# Side-chain replacements in a minibinder against a RelE/ParE family toxin

## The starting design

The starting design is a 67-residue minibinder against a type II toxin-antitoxin system RelE/ParE family toxin from Acidobacteriota.

Target sequence: MTWPTDAPDLPKRYLTRSVANMAYLIEFADRAARDLEALYVEKNAAESQAASRWYNGLEEAVYALANYPRRCPVATEARKLRRELRHLLYGKKPHVYRVIYEVDESRQTVWVLTVRHGARRKLKAADVK

Starting binder sequence: MSIEEFKAEMRKLLEDGKIEEAFELLSDKKDSVKDKKIKFKLNRLIRRVKPYADGIISLDSVEKYIR

Co-folded model of the target and the binder:
């Protein structure tokens, strides 16, 4: 078996794009967007430089999921809810927050579903729509 | 004028693929504004431009919940 000598060369950037470098899209469910704005207000991030940096770090950590969507562990509620929900932990005790998300492989999309304080009750199905 | 008029100009630049011009617009305004709350809002917008340019977030997500 020999490679056909008359096959056209594919552009290098075309091959690189198809193989390695497609980032996932980050989308926010309405609940998650509301949770993030509420957190911004609660932390007083519009008034404090330290709080603003903390909040911007949270958003950057979420955006980093675009390259490594499965790096965070599956959430403990995932089994009961029959969904592969993952959670990104952000912050320091006693104020650690859980960014609950789900990976949609068919659309190459990370759906951020809700953001919660780590001390809150366990997730229910209504929390992650 | 208002943050909303600025967002409209930013949105048009981003829709047209003029990423560097959008950065410049937001950075220049941030440097000139005295109101700390507005500076923080502008910094939030600036931080979202790169993820948008990289195809990580949608245009709507750049502006989401910055009022």

All structures and outcomes here are computational predictions, not measurements.

The binder's third helix lies across two target helices, with Arg44 and Arg48 pairing with target glutamates. In the following loop, binder Ile56 makes a backbone hydrogen bond to target strand residue Ile26, while Lys64 and Tyr65 on the fourth helix rest against target Ala33.

Each variant carries one binder replacement and is compared with the incumbent, the best design so far.

## Arg48 to Glu

The predicted affinity of the Glu48 variant comes out far behind the incumbent's. Arg48, on the third helix, forms a salt bridge with target Glu59, whereas the variant cannot be placed reliably. Facing one acid with another probably turns attraction into repulsion.

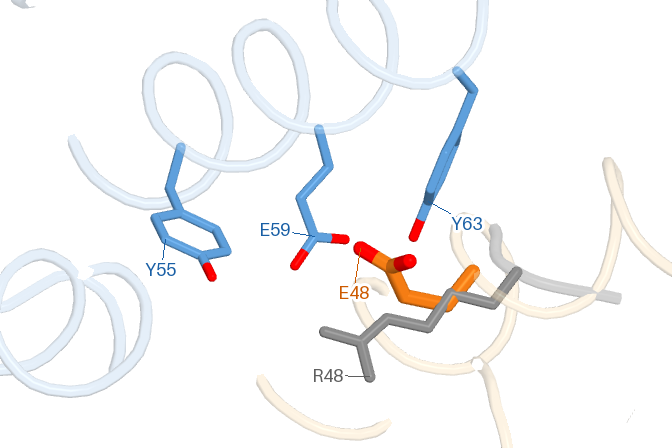
Arg48 to Glu laid onto the earlier pose, with the old side chain gray, the new one orange, and target Tyr55, Glu59 and Tyr63 blue. These views use one predicted model apiece and draw its polar contacts as dashes; the text counts only contacts that most of the models share.

## Lys36 to Leu

Against the incumbent, the Leu36 variant is predicted to bind more weakly. Lys36, on the third helix, only grazes target Glu47, yet with leucine the binder's position becomes uncertain. So light a contact explains little, though the positive charge may help near this acidic residue.

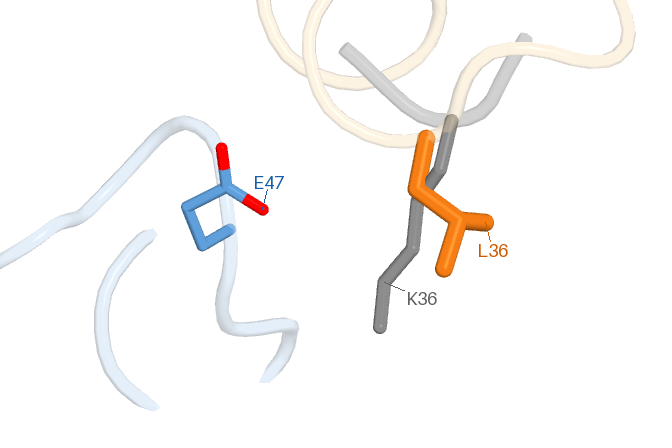
Lys36 to Leu laid onto the earlier pose, beside target Glu47.

## Arg44 to Val

The computed verdict on Val44 is essentially unchanged binding, so the incumbent stays. Arg44, on the third helix, pairs with target Glu37 and Glu59 and leans on target Tyr40. Valine makes no consistent contact, and the contacts do not explain why this costs so little.

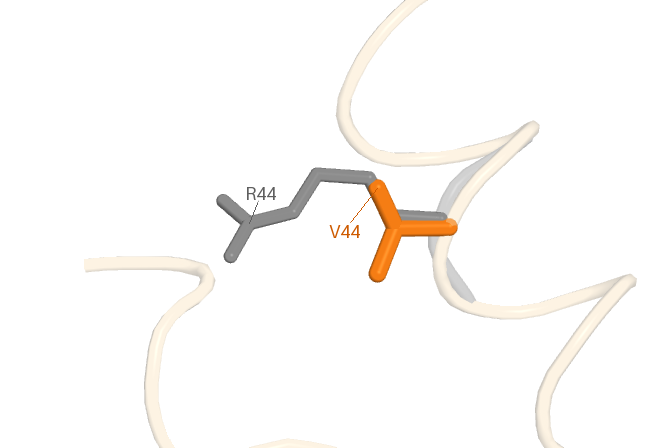
Arg44 to Val, with the old binder laid onto the new pose and no target residue near enough to draw.

## Pro51 to Ala

Predicted affinity for the Ala51 variant goes up sharply, making it the incumbent. Both side chains rest on target Tyr63, but the binder shifts: its Lys41 now meets target Tyr40 and Ala46, and its Arg48 hydrogen-bonds to target Tyr55. Proline lacks a backbone amide hydrogen, so alanine may let the third helix settle into a better fit.

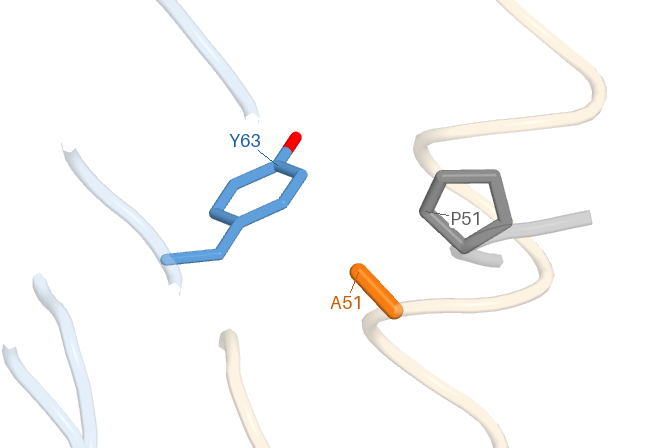
Pro51 to Ala beside target Tyr63.

## Lys41 to His

For the His41 variant, the modelled strength of binding shrinks. Like lysine, histidine at this third-helix position touches target Tyr40 and Ala46. Elsewhere, binder Ser61 gains a hydrogen bond to target Glu27, and binder Phe40 loses target Glu47. Lysine's charge and flexibility may suit this acidic surface better.

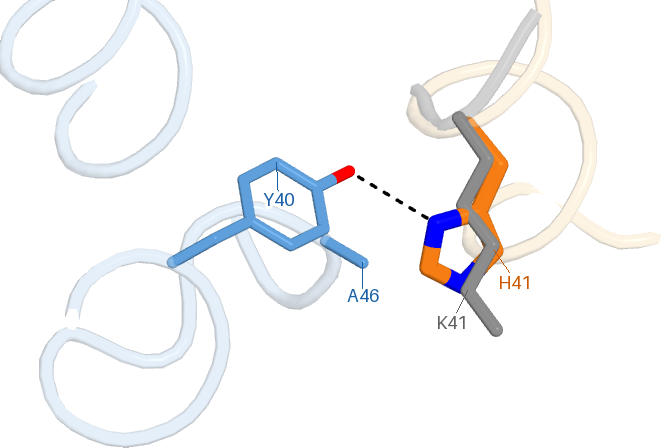
Lys41 to His beside target Tyr40 and Ala46.

## Asn43 to Leu

The Leu43 variant comes out about even with the incumbent in predicted affinity and is not kept. Asn43, on the third helix, hydrogen-bonds to target Asp6 and touches target Ala7, while leucine finds no lasting partner. Those contacts appear dispensable.

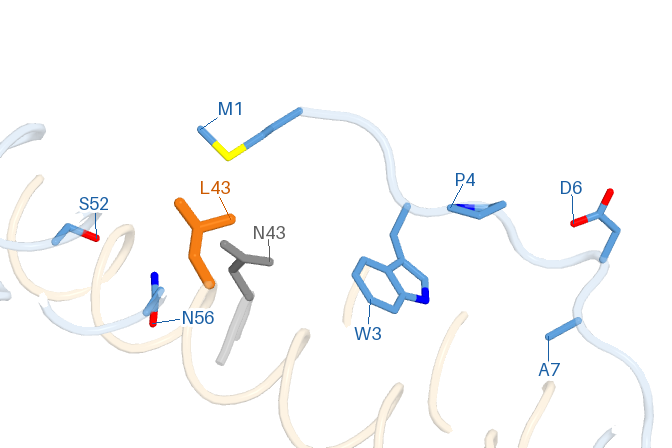
Asn43 to Leu near target Pro4, Asp6 and Ala7.

## Lys37 to Arg

The Arg37 variant is predicted to bind much more weakly than the incumbent. Lys37, on the third helix, forms a salt bridge with Glu47 in a target loop. Arginine keeps it and adds contact with target Ala46, while binder Ser61 gains a hydrogen bond to target Glu27. These contacts do not account for the drop.

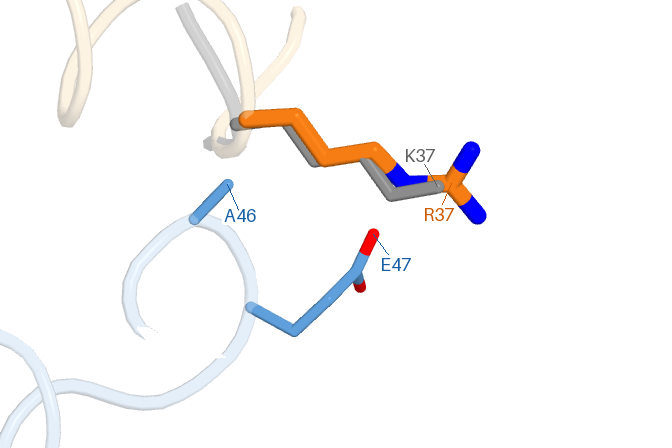
Lys37 to Arg beside target Ala46 and Glu47.

## Asn43 to Trp

For Trp43, the computed verdict is little change in binding, and asparagine stays. Tryptophan gives up the hydrogen bond to target Asp6 but spreads over the target's N-terminal segment, from Trp3 to Pro8, and reaches target Ser52 and Arg53. With leucine also neutral, this position seems tolerant, and covering more surface brings no evident reward.

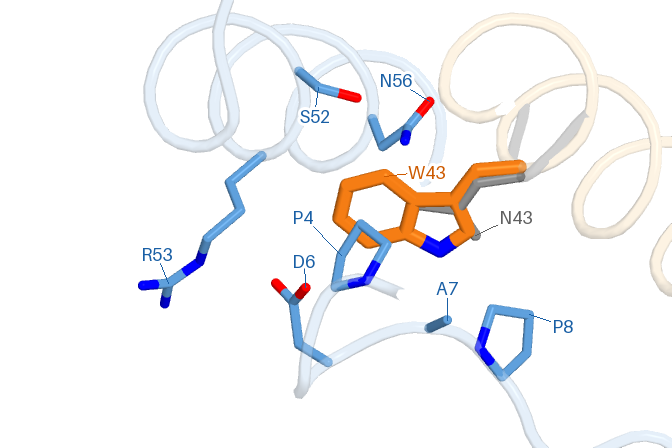
Asn43 to Trp near target Pro4, Asp6, Pro8, Ser52 and Arg53.

## Arg48 to His

Predicted affinity for the His48 variant goes down steeply. In the incumbent, Arg48 both hydrogen-bonds to target Tyr55 and pairs with target Glu59; with histidine, no dependable pose emerges. Histidine is shorter and mostly neutral, so this result and the glutamate one suggest a need for reach and positive charge.

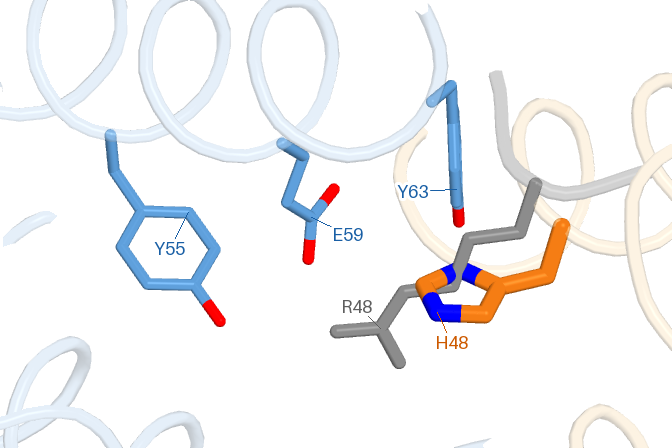
Arg48 to His near target Tyr55, Glu59 and Tyr63.

## Arg47 to Ala

With Ala47, the expected strength of binding shrinks greatly. Arg47, on the third helix, forms salt bridges with target Asp6 and Glu60, hydrogen-bonds to the Asp6 backbone, and lies against target Pro8 and Asn56. Alanine touches only target Glu59, in a different pose. The arginine's network probably helps fix the binder's orientation.

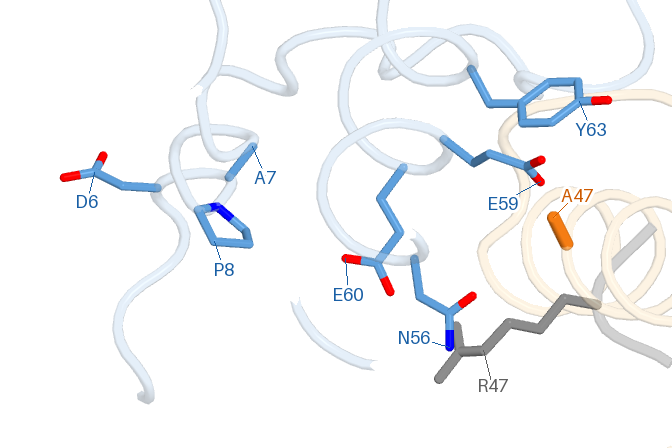
Arg47 to Ala near target Asp6, Asn56, Glu59 and Glu60.

## Ala51 to Gly

Set against the incumbent, the Gly51 variant comes out far behind in predicted affinity. Alanine's methyl group sits on target Tyr63, which glycine hardly reaches. The pose shifts, and binder Phe40 trades target Ala46, Glu47 and Ser48 for target Glu37 and Tyr40. Alanine plausibly beats both glycine and proline by combining a small nonpolar contact with a stable helix.

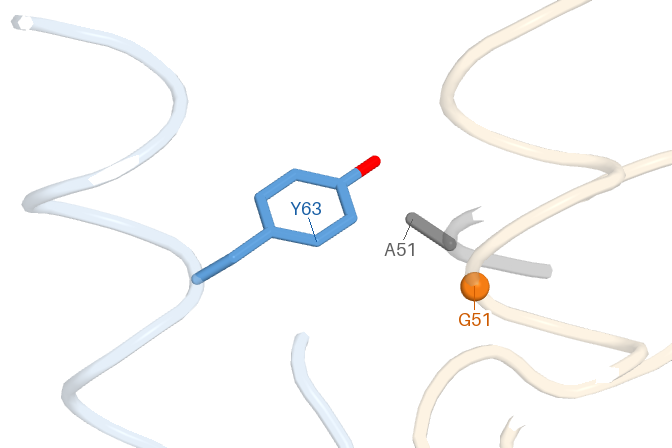
Ala51 to Gly beside target Tyr63.

## Phe40 to Tyr

The Tyr40 variant and the incumbent are predicted to bind about equally, so phenylalanine stays. Either ring on the third helix nestles against target Pro4, Ser52 and the stretch from Ala46 to Gln49. Tyrosine adds a hydrogen bond to the target's Gln49 backbone, which may only repay the cost of taking its hydroxyl out of water.

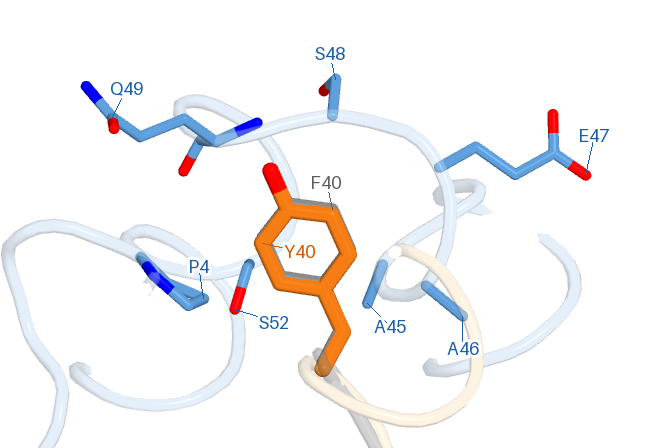
Phe40 to Tyr beside target Pro4, Ala46 through Gln49, and Ser52.

## Lys64 to Leu

The modelled verdict on Leu64 is roughly unchanged binding, and the incumbent stands. Lys64, on the fourth helix, pairs with target Asp30, whereas leucine merely brushes target Ala33. The salt bridge seems to add little, perhaps because water competes for both charges.

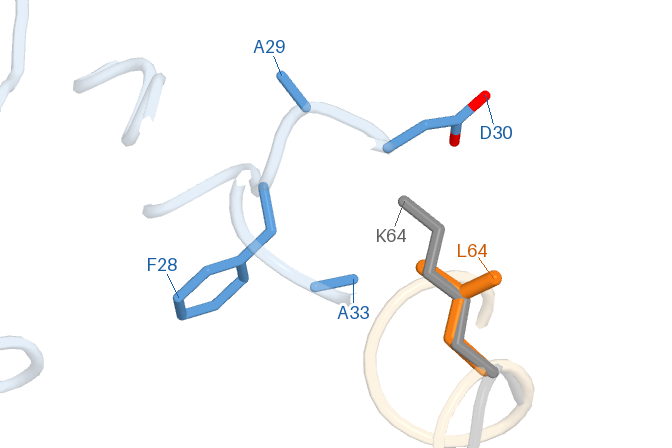
Lys64 to Leu near target Asp30 and Ala33.

## Ser61 to Phe

Predicted affinity for the Phe61 variant goes up, and it becomes the incumbent, retaining Ala51. Ser61, on the fourth helix, only skims the target strand from Ile26 to Phe28. Phenylalanine settles against target Phe28 and Leu36, and binder Tyr65 gains contact with target Glu37. The ring likely helps by covering a hydrophobic patch that serine is too small and polar to use.

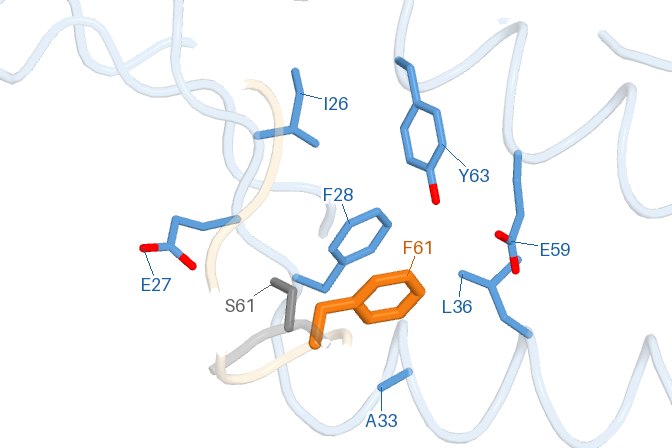
Ser61 to Phe beside target Ile26, Phe28 and Leu36.

## Lys64 to Arg

For the Arg64 variant, the computed strength of binding holds about steady, so lysine stays. Arginine preserves the salt bridge to target Asp30 and adds contact with target Ala33, while binder Tyr65 loses target Ala33 and Glu37. As with leucine, the choice here appears to matter little.

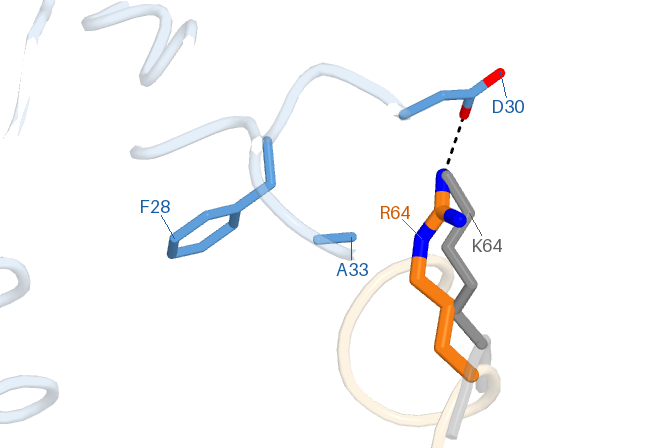
Lys64 to Arg near target Asp30 and Ala33.

## Arg44 to Val, with Ala51 and Phe61 present

The predicted affinity of this Val44 variant comes out behind the incumbent's. Valine keeps arginine's contacts with target Tyr40 and Tyr55 but loses the salt bridge to target Glu37. The binder shifts, and its Lys36, Lys37 and Phe40 lose contacts with the target's Ala46–Glu47 loop. The same replacement was neutral in the starting design, so arginine's value seems to depend on the surrounding interface.

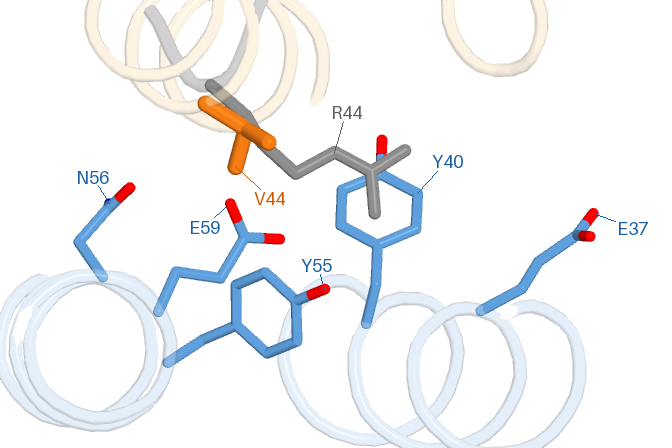
Arg44 to Val near target Glu37, Tyr40 and Tyr55.

## Tyr65 to Met

The Met65 variant is expected to bind about as well as the incumbent and is not carried forward. Tyr65, on the fourth helix, lies against target Ala33 and Glu37, while methionine holds no regular contact. Binder Arg44 takes over the hydrogen bond to target Tyr55 from Arg48 and gains a salt bridge with target Glu59, which may compensate.

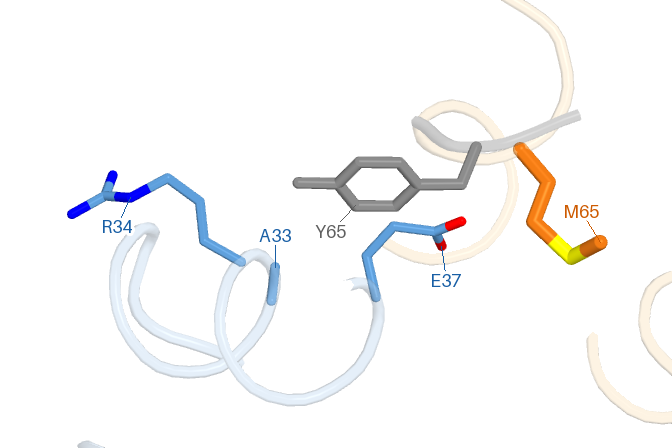
Tyr65 to Met near target Ala33, Arg34 and Glu37.

## Lys37 to Phe

The computed verdict on Phe37 is greatly reduced binding. The ring touches target Ala46, Glu47 and Ser48 but cannot replace lysine's salt bridge to Glu47. Binder Lys36 also loses its hydrogen bond to that residue's backbone. Since arginine keeps the charge and also fares poorly, lysine's slender shape may matter here.

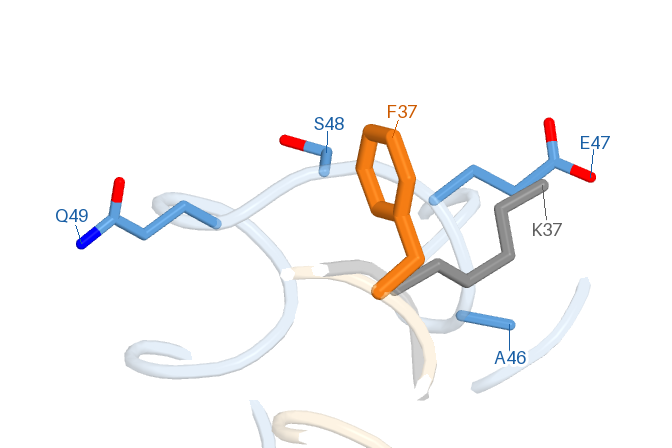
Lys37 to Phe, with the old binder laid onto the new pose, near target Ala46, Glu47 and Ser48.

## Ile57 to Arg

Predicted affinity for the Arg57 variant falls a long way. Ile57, in the loop between the third and fourth helices, rests on target Tyr63, and the variant has no trustworthy placement. A long, charged side chain probably fits poorly in this largely nonpolar spot.

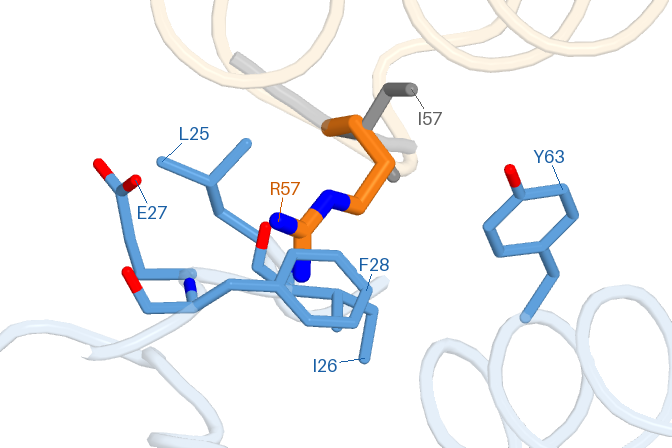
Ile57 to Arg laid onto the earlier pose, near target Ile26, Phe28 and Tyr63.

## The final design

The best design carries Pro51 to Ala and Ser61 to Phe. Its interface is modelled with confidence, and it is predicted to bind far better than the starting design.

Final binder sequence: MSIEEFKAEMRKLLEDGKIEEAFELLSDKKDSVKDKKIKFKLNRLIRRVKAYADGIISLDFVEKYIR

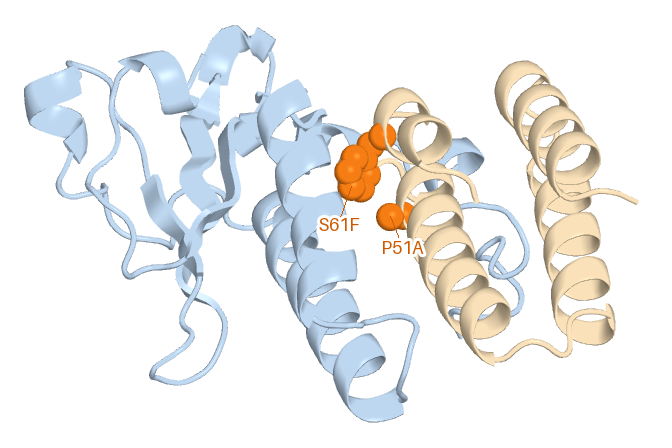
The final complex, with the target pale blue, the binder pale orange, and the side chains that differ from the start as orange spheres.

## What this target wants from a binder

The predictions favor a positively charged third helix facing the target's acidic residues. Binder Arg47 and Arg48 engage target Glu60 and Glu59, and Arg44, in the final setting, helps through target Glu37. Lysine is preferred at binder positions 36, 37 and 41, around the target's Ala46–Glu47 loop, where either phenylalanine or tyrosine serves at binder position 40.

They also favor nonpolar side chains further along: Ala51 and Ile57 against target Tyr63, and Phe61 against target Phe28 and Leu36. Binder Ile56 keeps its backbone hydrogen bond to target Ile26, though its importance is untested. Binder positions 43, 64 and 65 tolerate the replacements tried without gaining from them.

The predictions argue against removing or reversing the third helix's interface charges, putting arginine or phenylalanine at binder position 37, using proline or glycine at 51, or placing arginine at 57.